What makes a better nanobody against a Deinococcus CobW C-terminal domain protein

The target was a CobW C-terminal domain-containing protein from Deinococcus, and the sequence used may be just one domain of it.

Target sequence: MISVSRTSALSTPNRRKSFTLEADQCLSLWGWQALTERIVTRPGHVLRVKGHLSLDAHPERLLVQAVRDVMTIEPTGQPRDNTCQLVVIGRDLNPSEEREFFARALTFQPSNPLARTGVAAER

The binder was a nanobody of 117 residues, numbered sequentially along the chain, as is the target, rather than by an antibody scheme.

Starting design: QVQLAESGGGLVQPGGSLRLSCSASGGIFFTIYGGWYRQAPGKQRELVASILPFSSDLTNYADSVKGRFTISRDNVEKRVYLEMNNLKPEDTAVYYCNAKKYPDDYWGQGTQVTVSS

Predicted starting complex, target first:
């Protein structure tokens, strides 16, 4: 009974799960924008995020912290190491779906580079 | 869809100051990367300043404007600012605000800044 399984999962009181998003490469600025939007629009589900990441547009290793819809990103003073590791604490999240999204986000690029029409623009 | 509008440009004497403003609508402002670019006639559009959301400490500036220009965000008013001090004739250009929201890169229509005696 498929509906029974989903109903039981949804009725389970306030179970928190912890999982990790990991990569051995930089996250693109576009990926970071998409990830931050995904985090802050789901404050009842993404409760905490903490860890480090490397962005392709920033030379330093970055500390990330989020609690519900409040997020900070700060340089650590150390060079980036081209890795990402974010611990996520959430409710009613599917870690496989979150890891799949994160894997795609690593290389997000704009689908329409209008900024380059007839004029070269720098990031 | 994100829509951007610049304001605050104008004519100013060398050494003067201007504050550019960019309002953003659509999308989730506090997750949108903000930036200012400029383009002088016959030249390529160049990055002036950029700011990552959620941290004012993650700003980036073109070398030609460091120490004179400051980028900032106001999450309540949903605006990105460029405060330009000690303006020089070389700063004369059309200034564009830019926002990044996957999958698109958004631009305003531009605001003219002219620095002349």

The site comprised a helical stretch of the target from L29 to T41, strand residues including L62, M71 and I73, and a loop carrying F108 to S111. All structures and binding effects here were computed, and none was measured. Each candidate was made from the current lead and compared with it.

1. With I32->L/K101->R introduced, predicted affinity rose. In CDR3, arginine kept the lysine's packing on target Q33 and its salt bridge to target E37. In CDR1, the binder's I32 had only grazed Q33, and leucine made no steady contact. The contacts did not explain the gain, but both replacements were carried forward.

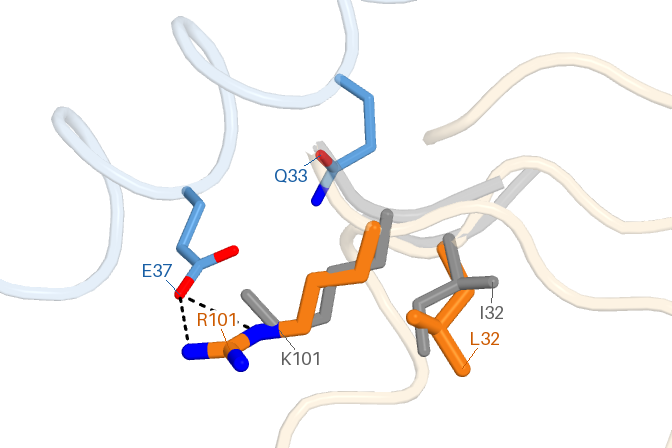
K101->R and I32->L beside target Q33 and E37, with old side chains gray, new ones orange and target residues blue. The close-ups each come from a single predicted structure, whose polar contacts are dashed; the text counts only contacts that most of the models share.

2. S55->P/D105->E likely made the binder far looser than the current lead. The binder's S55 had lightly touched target I73 from CDR2, and its D105 had rested on target W30. No reliable pose emerged afterwards. Proline may have constrained the loop, though the longer acid could also have been responsible.

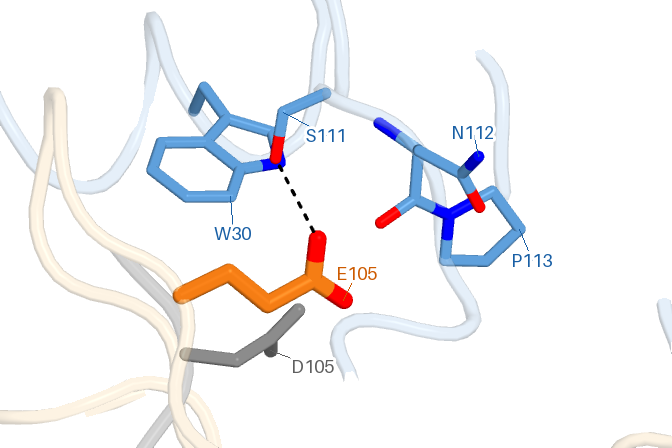
D105->E with target W30, S111, N112 and P113.

3. With T31->I/P103->D installed, the model gave a far inferior binder. Isoleucine kept the threonine's backbone hydrogen bond to target Q33 and packing on E37, but lost target T36 and V40. Aspartate traded the proline's backbone-to-backbone bond with target S111 for other bonds to that residue and packing on P110 and S111. The pose moved and the binder's D105 left target W30, so the new bonds apparently did not repay the lost packing.

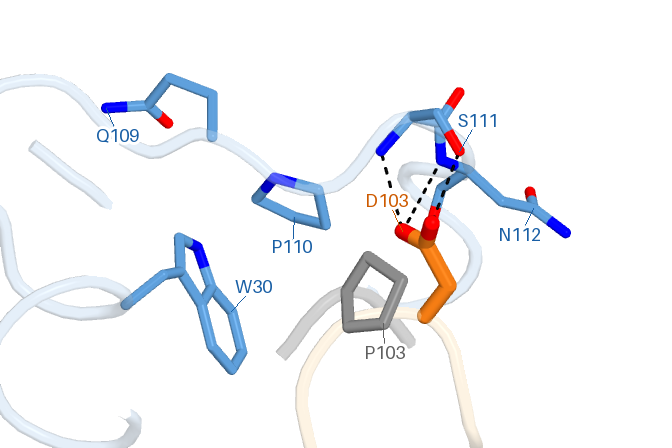
P103->D with target W30 and Q109 to N112.

4. Y33->G sharply lowered predicted affinity. The binder's tyrosine had packed on target L29, and with glycine there was no dependable pose. This lone replacement suggested that the position needed a side chain, to cover the leucine or to steady CDR1.

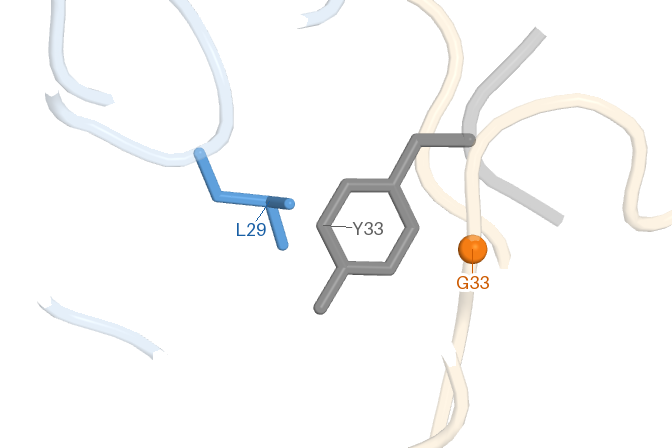
Y33->G beside target L29.

5. P53->S/Y102->E made for a much looser binder in the model. The binder's P53 had packed on target W32 and bonded to it through the backbone. Its Y102 had lain against target W30 and F108, with a backbone bond to Q33. The complex could no longer be placed with confidence, plausibly because both nonpolar contacts with aromatic rings were disturbed.

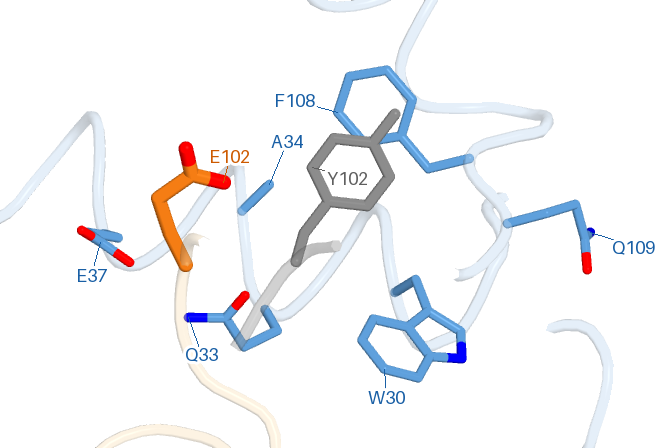
Y102->E laid onto the earlier design's pose, with target W30, Q33 and F108.

6. With R101->K/Y102->I, the binder was expected to be inferior. Lysine retained the salt bridge to target E37. Isoleucine kept the tyrosine's contacts with target W30, F108 and Q33 and added A34. The contacts offered no clear cause, although the candidate gave up both an aromatic ring and the arginine from candidate 1.

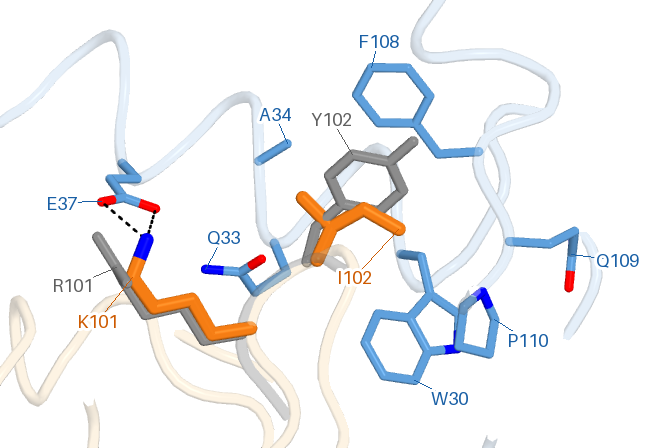
Y102->I and R101->K with target W30, Q33, A34, E37 and F108.

7. After F30->L/D57->S, computed affinity went up. The binder's position 30 had no steady contact before or after, and its position 57 only brushed target P75 either way. Elsewhere, the binder's Y102 gained packing on target A34. Any benefit was probably indirect, and this pair joined the current lead.

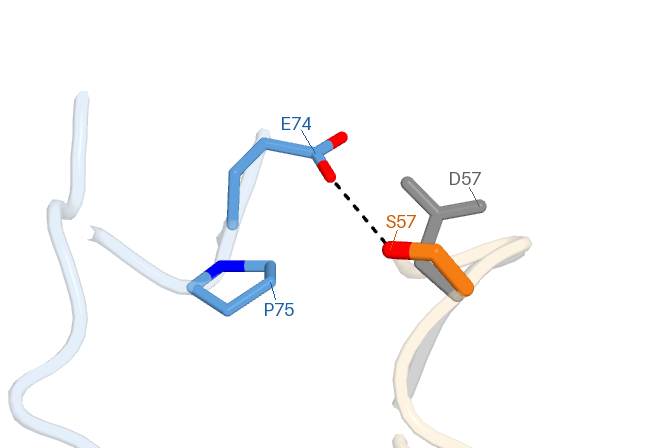
D57->S near target E74 and P75.

8. S56->N/K100->E was predicted to loosen binding greatly. Neither side chain at binder position 56 held a contact. In CDR3, glutamate still packed on target W30 as the lysine had, and added a backbone bond to Q33. However, the pose shifted, and the binder's I28 and T31 both came off target V40.

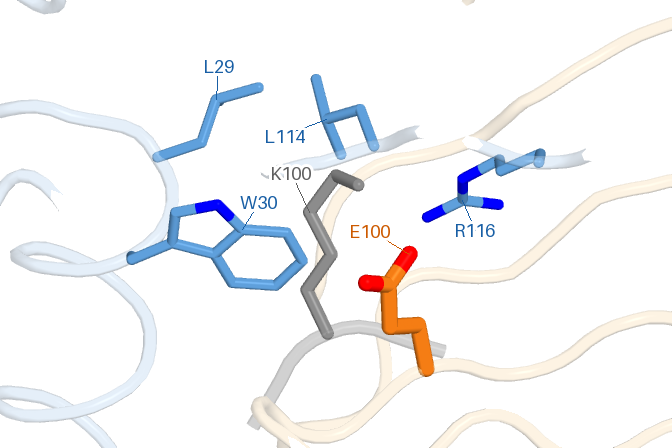
K100->E with target L29, W30, L114 and R116.

9. With G34->M/S56->N in place, the model gave a superior binder. Neither position touched the target steadily before or after, but the pose adjusted and the binder's R101 gained packing on target E37. Methionine may have firmed up the base of CDR1. Both were kept, and the tolerance of asparagine here cast suspicion on K100->E in candidate 8.

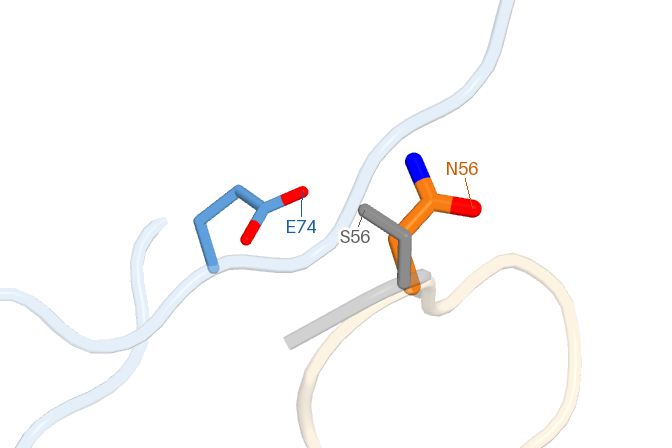
S56->N near target E74.

10. With F29->G/K100->E introduced, predicted affinity fell steeply. Binder position 29 made no steady contact in either form. Glutamate stayed on target W30 and even formed a salt bridge to target R116, but the pose moved, and the binder lost R101's packing on target Q33 and P103's backbone pairing with target S111. Both candidates carrying this charge reversal had fared badly, suggesting that it unseated the binder.

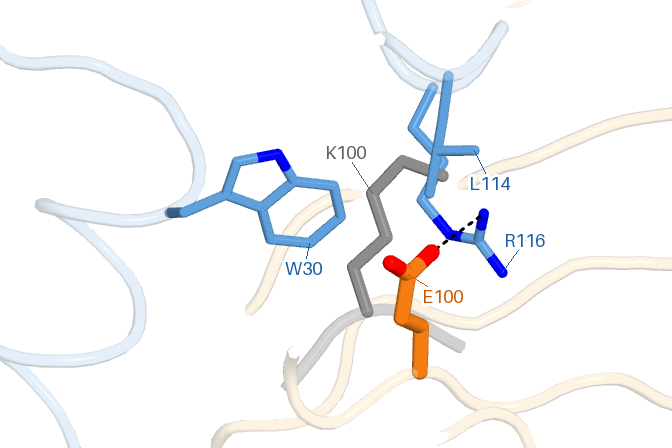
K100->E with target W30, L114 and R116.

11. F29->G/P103->D likely made a looser binder. Glycine again touched nothing steadily. Aspartate packed on target P110 and S111 and bonded to the S111 backbone, but lacked the proline's backbone pairing. In the shifted pose, the binder's D104 also lost its bond to S111. As in candidate 3, proline may have been better at holding CDR3 in shape.

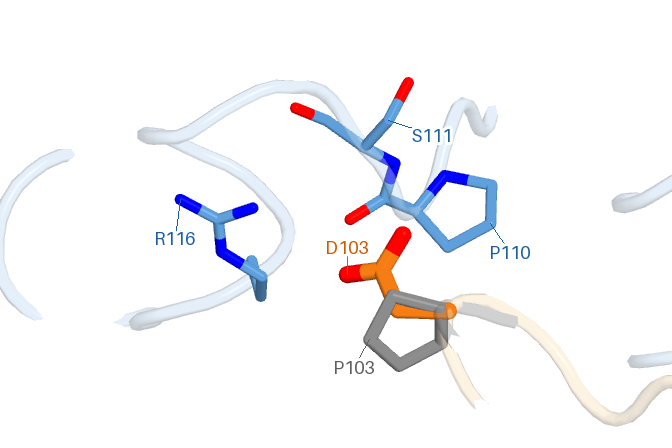
P103->D with target P110, S111 and R116, the old binder laid onto the new pose.

12. With L52->D/S55->N, the modelled binder proved far inferior. The binder's L52 had packed on target W32 and its S55 had grazed target I73, whereas neither new residue held a contact. The binder's F54 reached target L29, W32 and L55 as the pose changed, while its T31 left target E37 and V40. A charge probably suited this greasy patch poorly.

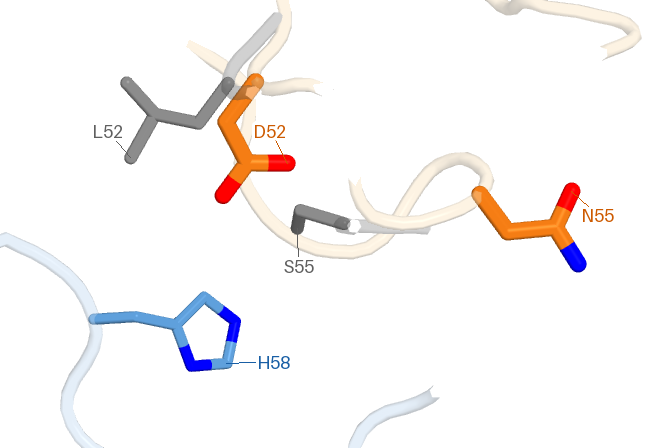
L52->D and S55->N near target H58, the old binder laid onto the new pose.

13. N56->M/Y102->E brought a large drop in computed affinity. Methionine gained a backbone bond to target E74 where asparagine had no steady contact. Glutamate kept target W30 and Q33 and bonded to S111, but gave up the tyrosine's packing on A34 and F108, and the pose shifted. Polar bonds seemed a poor exchange for that nonpolar cover.

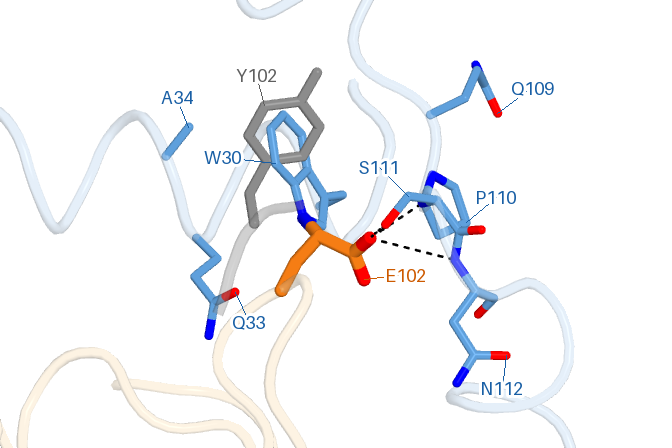
Y102->E with target W30, Q33, A34 and S111.

14. Y102->S/P103->L was expected to bind far more loosely. Serine kept only the backbone bond to target Q33, presumably being too small to reach W30, A34 and F108. Leucine packed on target P110 and S111 but lost the proline's hydrogen bonds, and the binder changed pose.

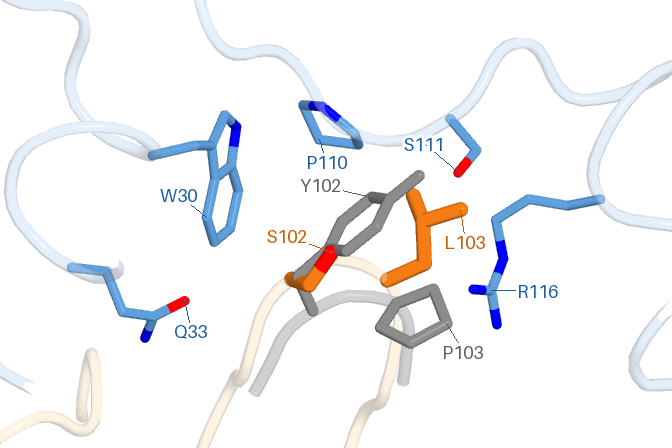
Y102->S and P103->L with target W30, Q33, P110 and S111, the old binder laid onto the new pose.

15. With P53->E/Y102->F installed, the prediction was a much inferior binder. The binder's P53 had lain on target W32 and Q33, and its Y102 on target W30, A34 and F108. No trustworthy pose remained. Phenylalanine preserves the ring, so losing proline, as in candidate 5, was the likelier cause, though neither replacement was tested alone.

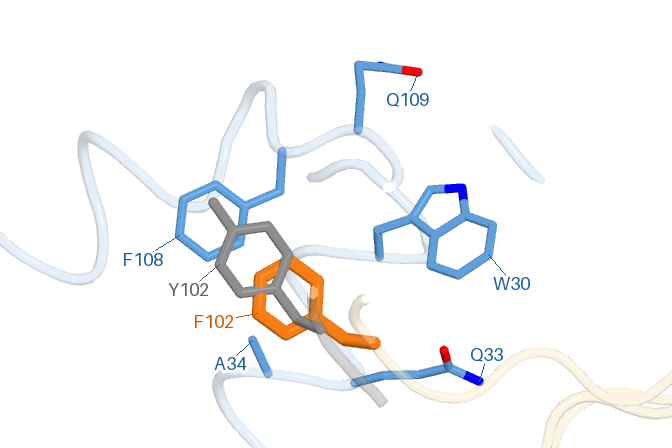
Y102->F with target W30, Q33, A34 and F108.

16. With L52->I/S55->I, modelled affinity declined. Binder position 52 moved its packing from target W32 to L29, and position 55 went from grazing target I73 to packing on it. These contacts did not explain the loss, though two beta-branched residues might have strained CDR2.

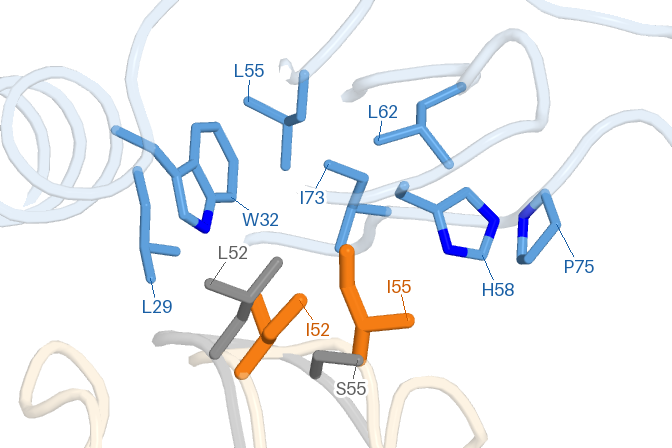
L52->I and S55->I with target L29, W32 and I73.

17. L58->F/R101->Y likely left the binder far looser. In CDR2, phenylalanine kept the leucine's contacts with target H58, L62 and P75 but lost I73, perhaps fitting the patch less well. Tyrosine replaced the arginine's salt bridge to target E37 with a neutral hydrogen bond and lost target Q33.

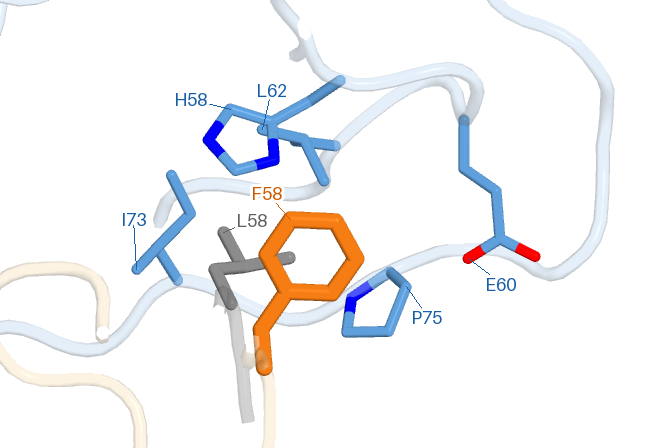
L58->F with target H58, L62, I73 and P75.

18. With F54->Y/R101->Y, the computed result was an inferior binder. At binder position 54, tyrosine packed on target T36, V40 and M71 just as phenylalanine had. Position 101 again lost its salt bridge to target E37, and the binder's T31 again left target V40. That shared pattern suggested a cost from R101->Y, with L58->F perhaps deepening the earlier loss.

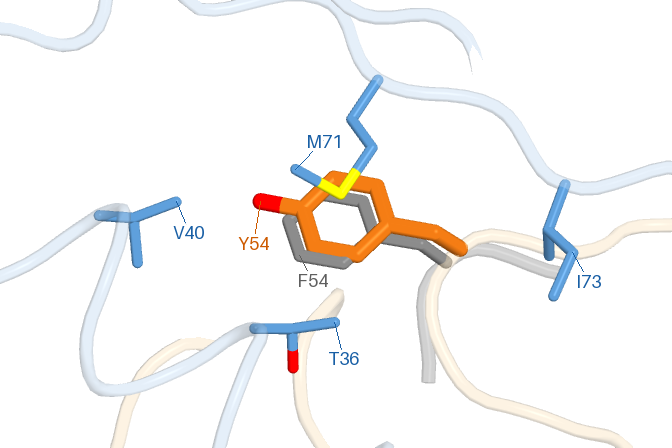
F54->Y with target T36, V40, M71 and I73.

19. With Y33->I introduced, predicted affinity increased. Isoleucine kept the tyrosine's packing on target L29 and Q33. The binder's F54 and S55 gained hydrogen bonds to the backbone of target I73, while its P53 lost its bond to target W32 and packing on Q33. Unlike glycine, isoleucine still covered L29, and its smaller bulk than tyrosine may have let CDR2 settle against the strand. It was kept.

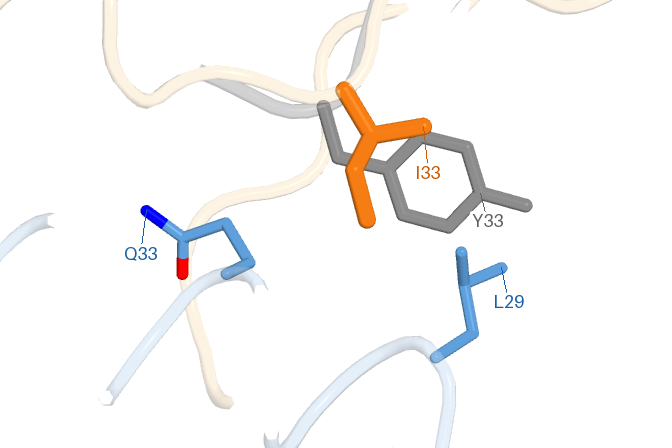
Y33->I beside target L29 and Q33.

Candidate 19 was the best design overall, carrying F30->L/I32->L/Y33->I/G34->M/S56->N/D57->S/K101->R. It was predicted to bind far better than the starting design, with a confidently modelled interface.

Final design: QVQLAESGGGLVQPGGSLRLSCSASGGIFLTLIMGWYRQAPGKQRELVASILPFSNSLTNYADSVKGRFTISRDNVEKRVYLEMNNLKPEDTAVYYCNAKRYPDDYWGQGTQVTVSS

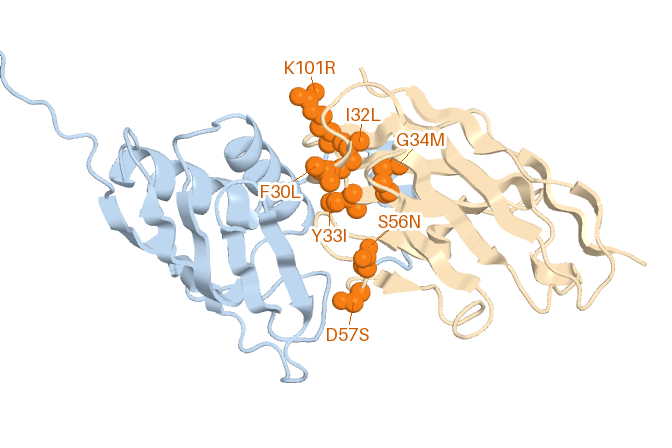
The whole final complex, target pale blue and binder pale orange, with side chains that differ from the start as orange spheres.

The predictions favored nonpolar cover along the target's helix and strands. In CDR1, that meant T31 against target T36, E37 and V40, and a compact hydrophobic side chain at position 33 on target L29. In CDR2, it meant L52 near target L29, P53 on W32, F54 on T36, V40 and M71, and L58 on H58, L62, I73 and P75, with the binder's F54 and S55 bonding to the target's I73 backbone.

In CDR3, the predictions favored K100 and D105 on target W30, a positive residue at 101 facing target E37, Y102 across target W30, A34 and F108, and P103 paired with the backbone of target S111. They disfavored glycine at binder position 33, acids at 52, 53, 100, 102 and 103, and losing either proline or the charge at 101. Only the preferences at position 33 came from single replacements, so the rest remain inferences from pairs.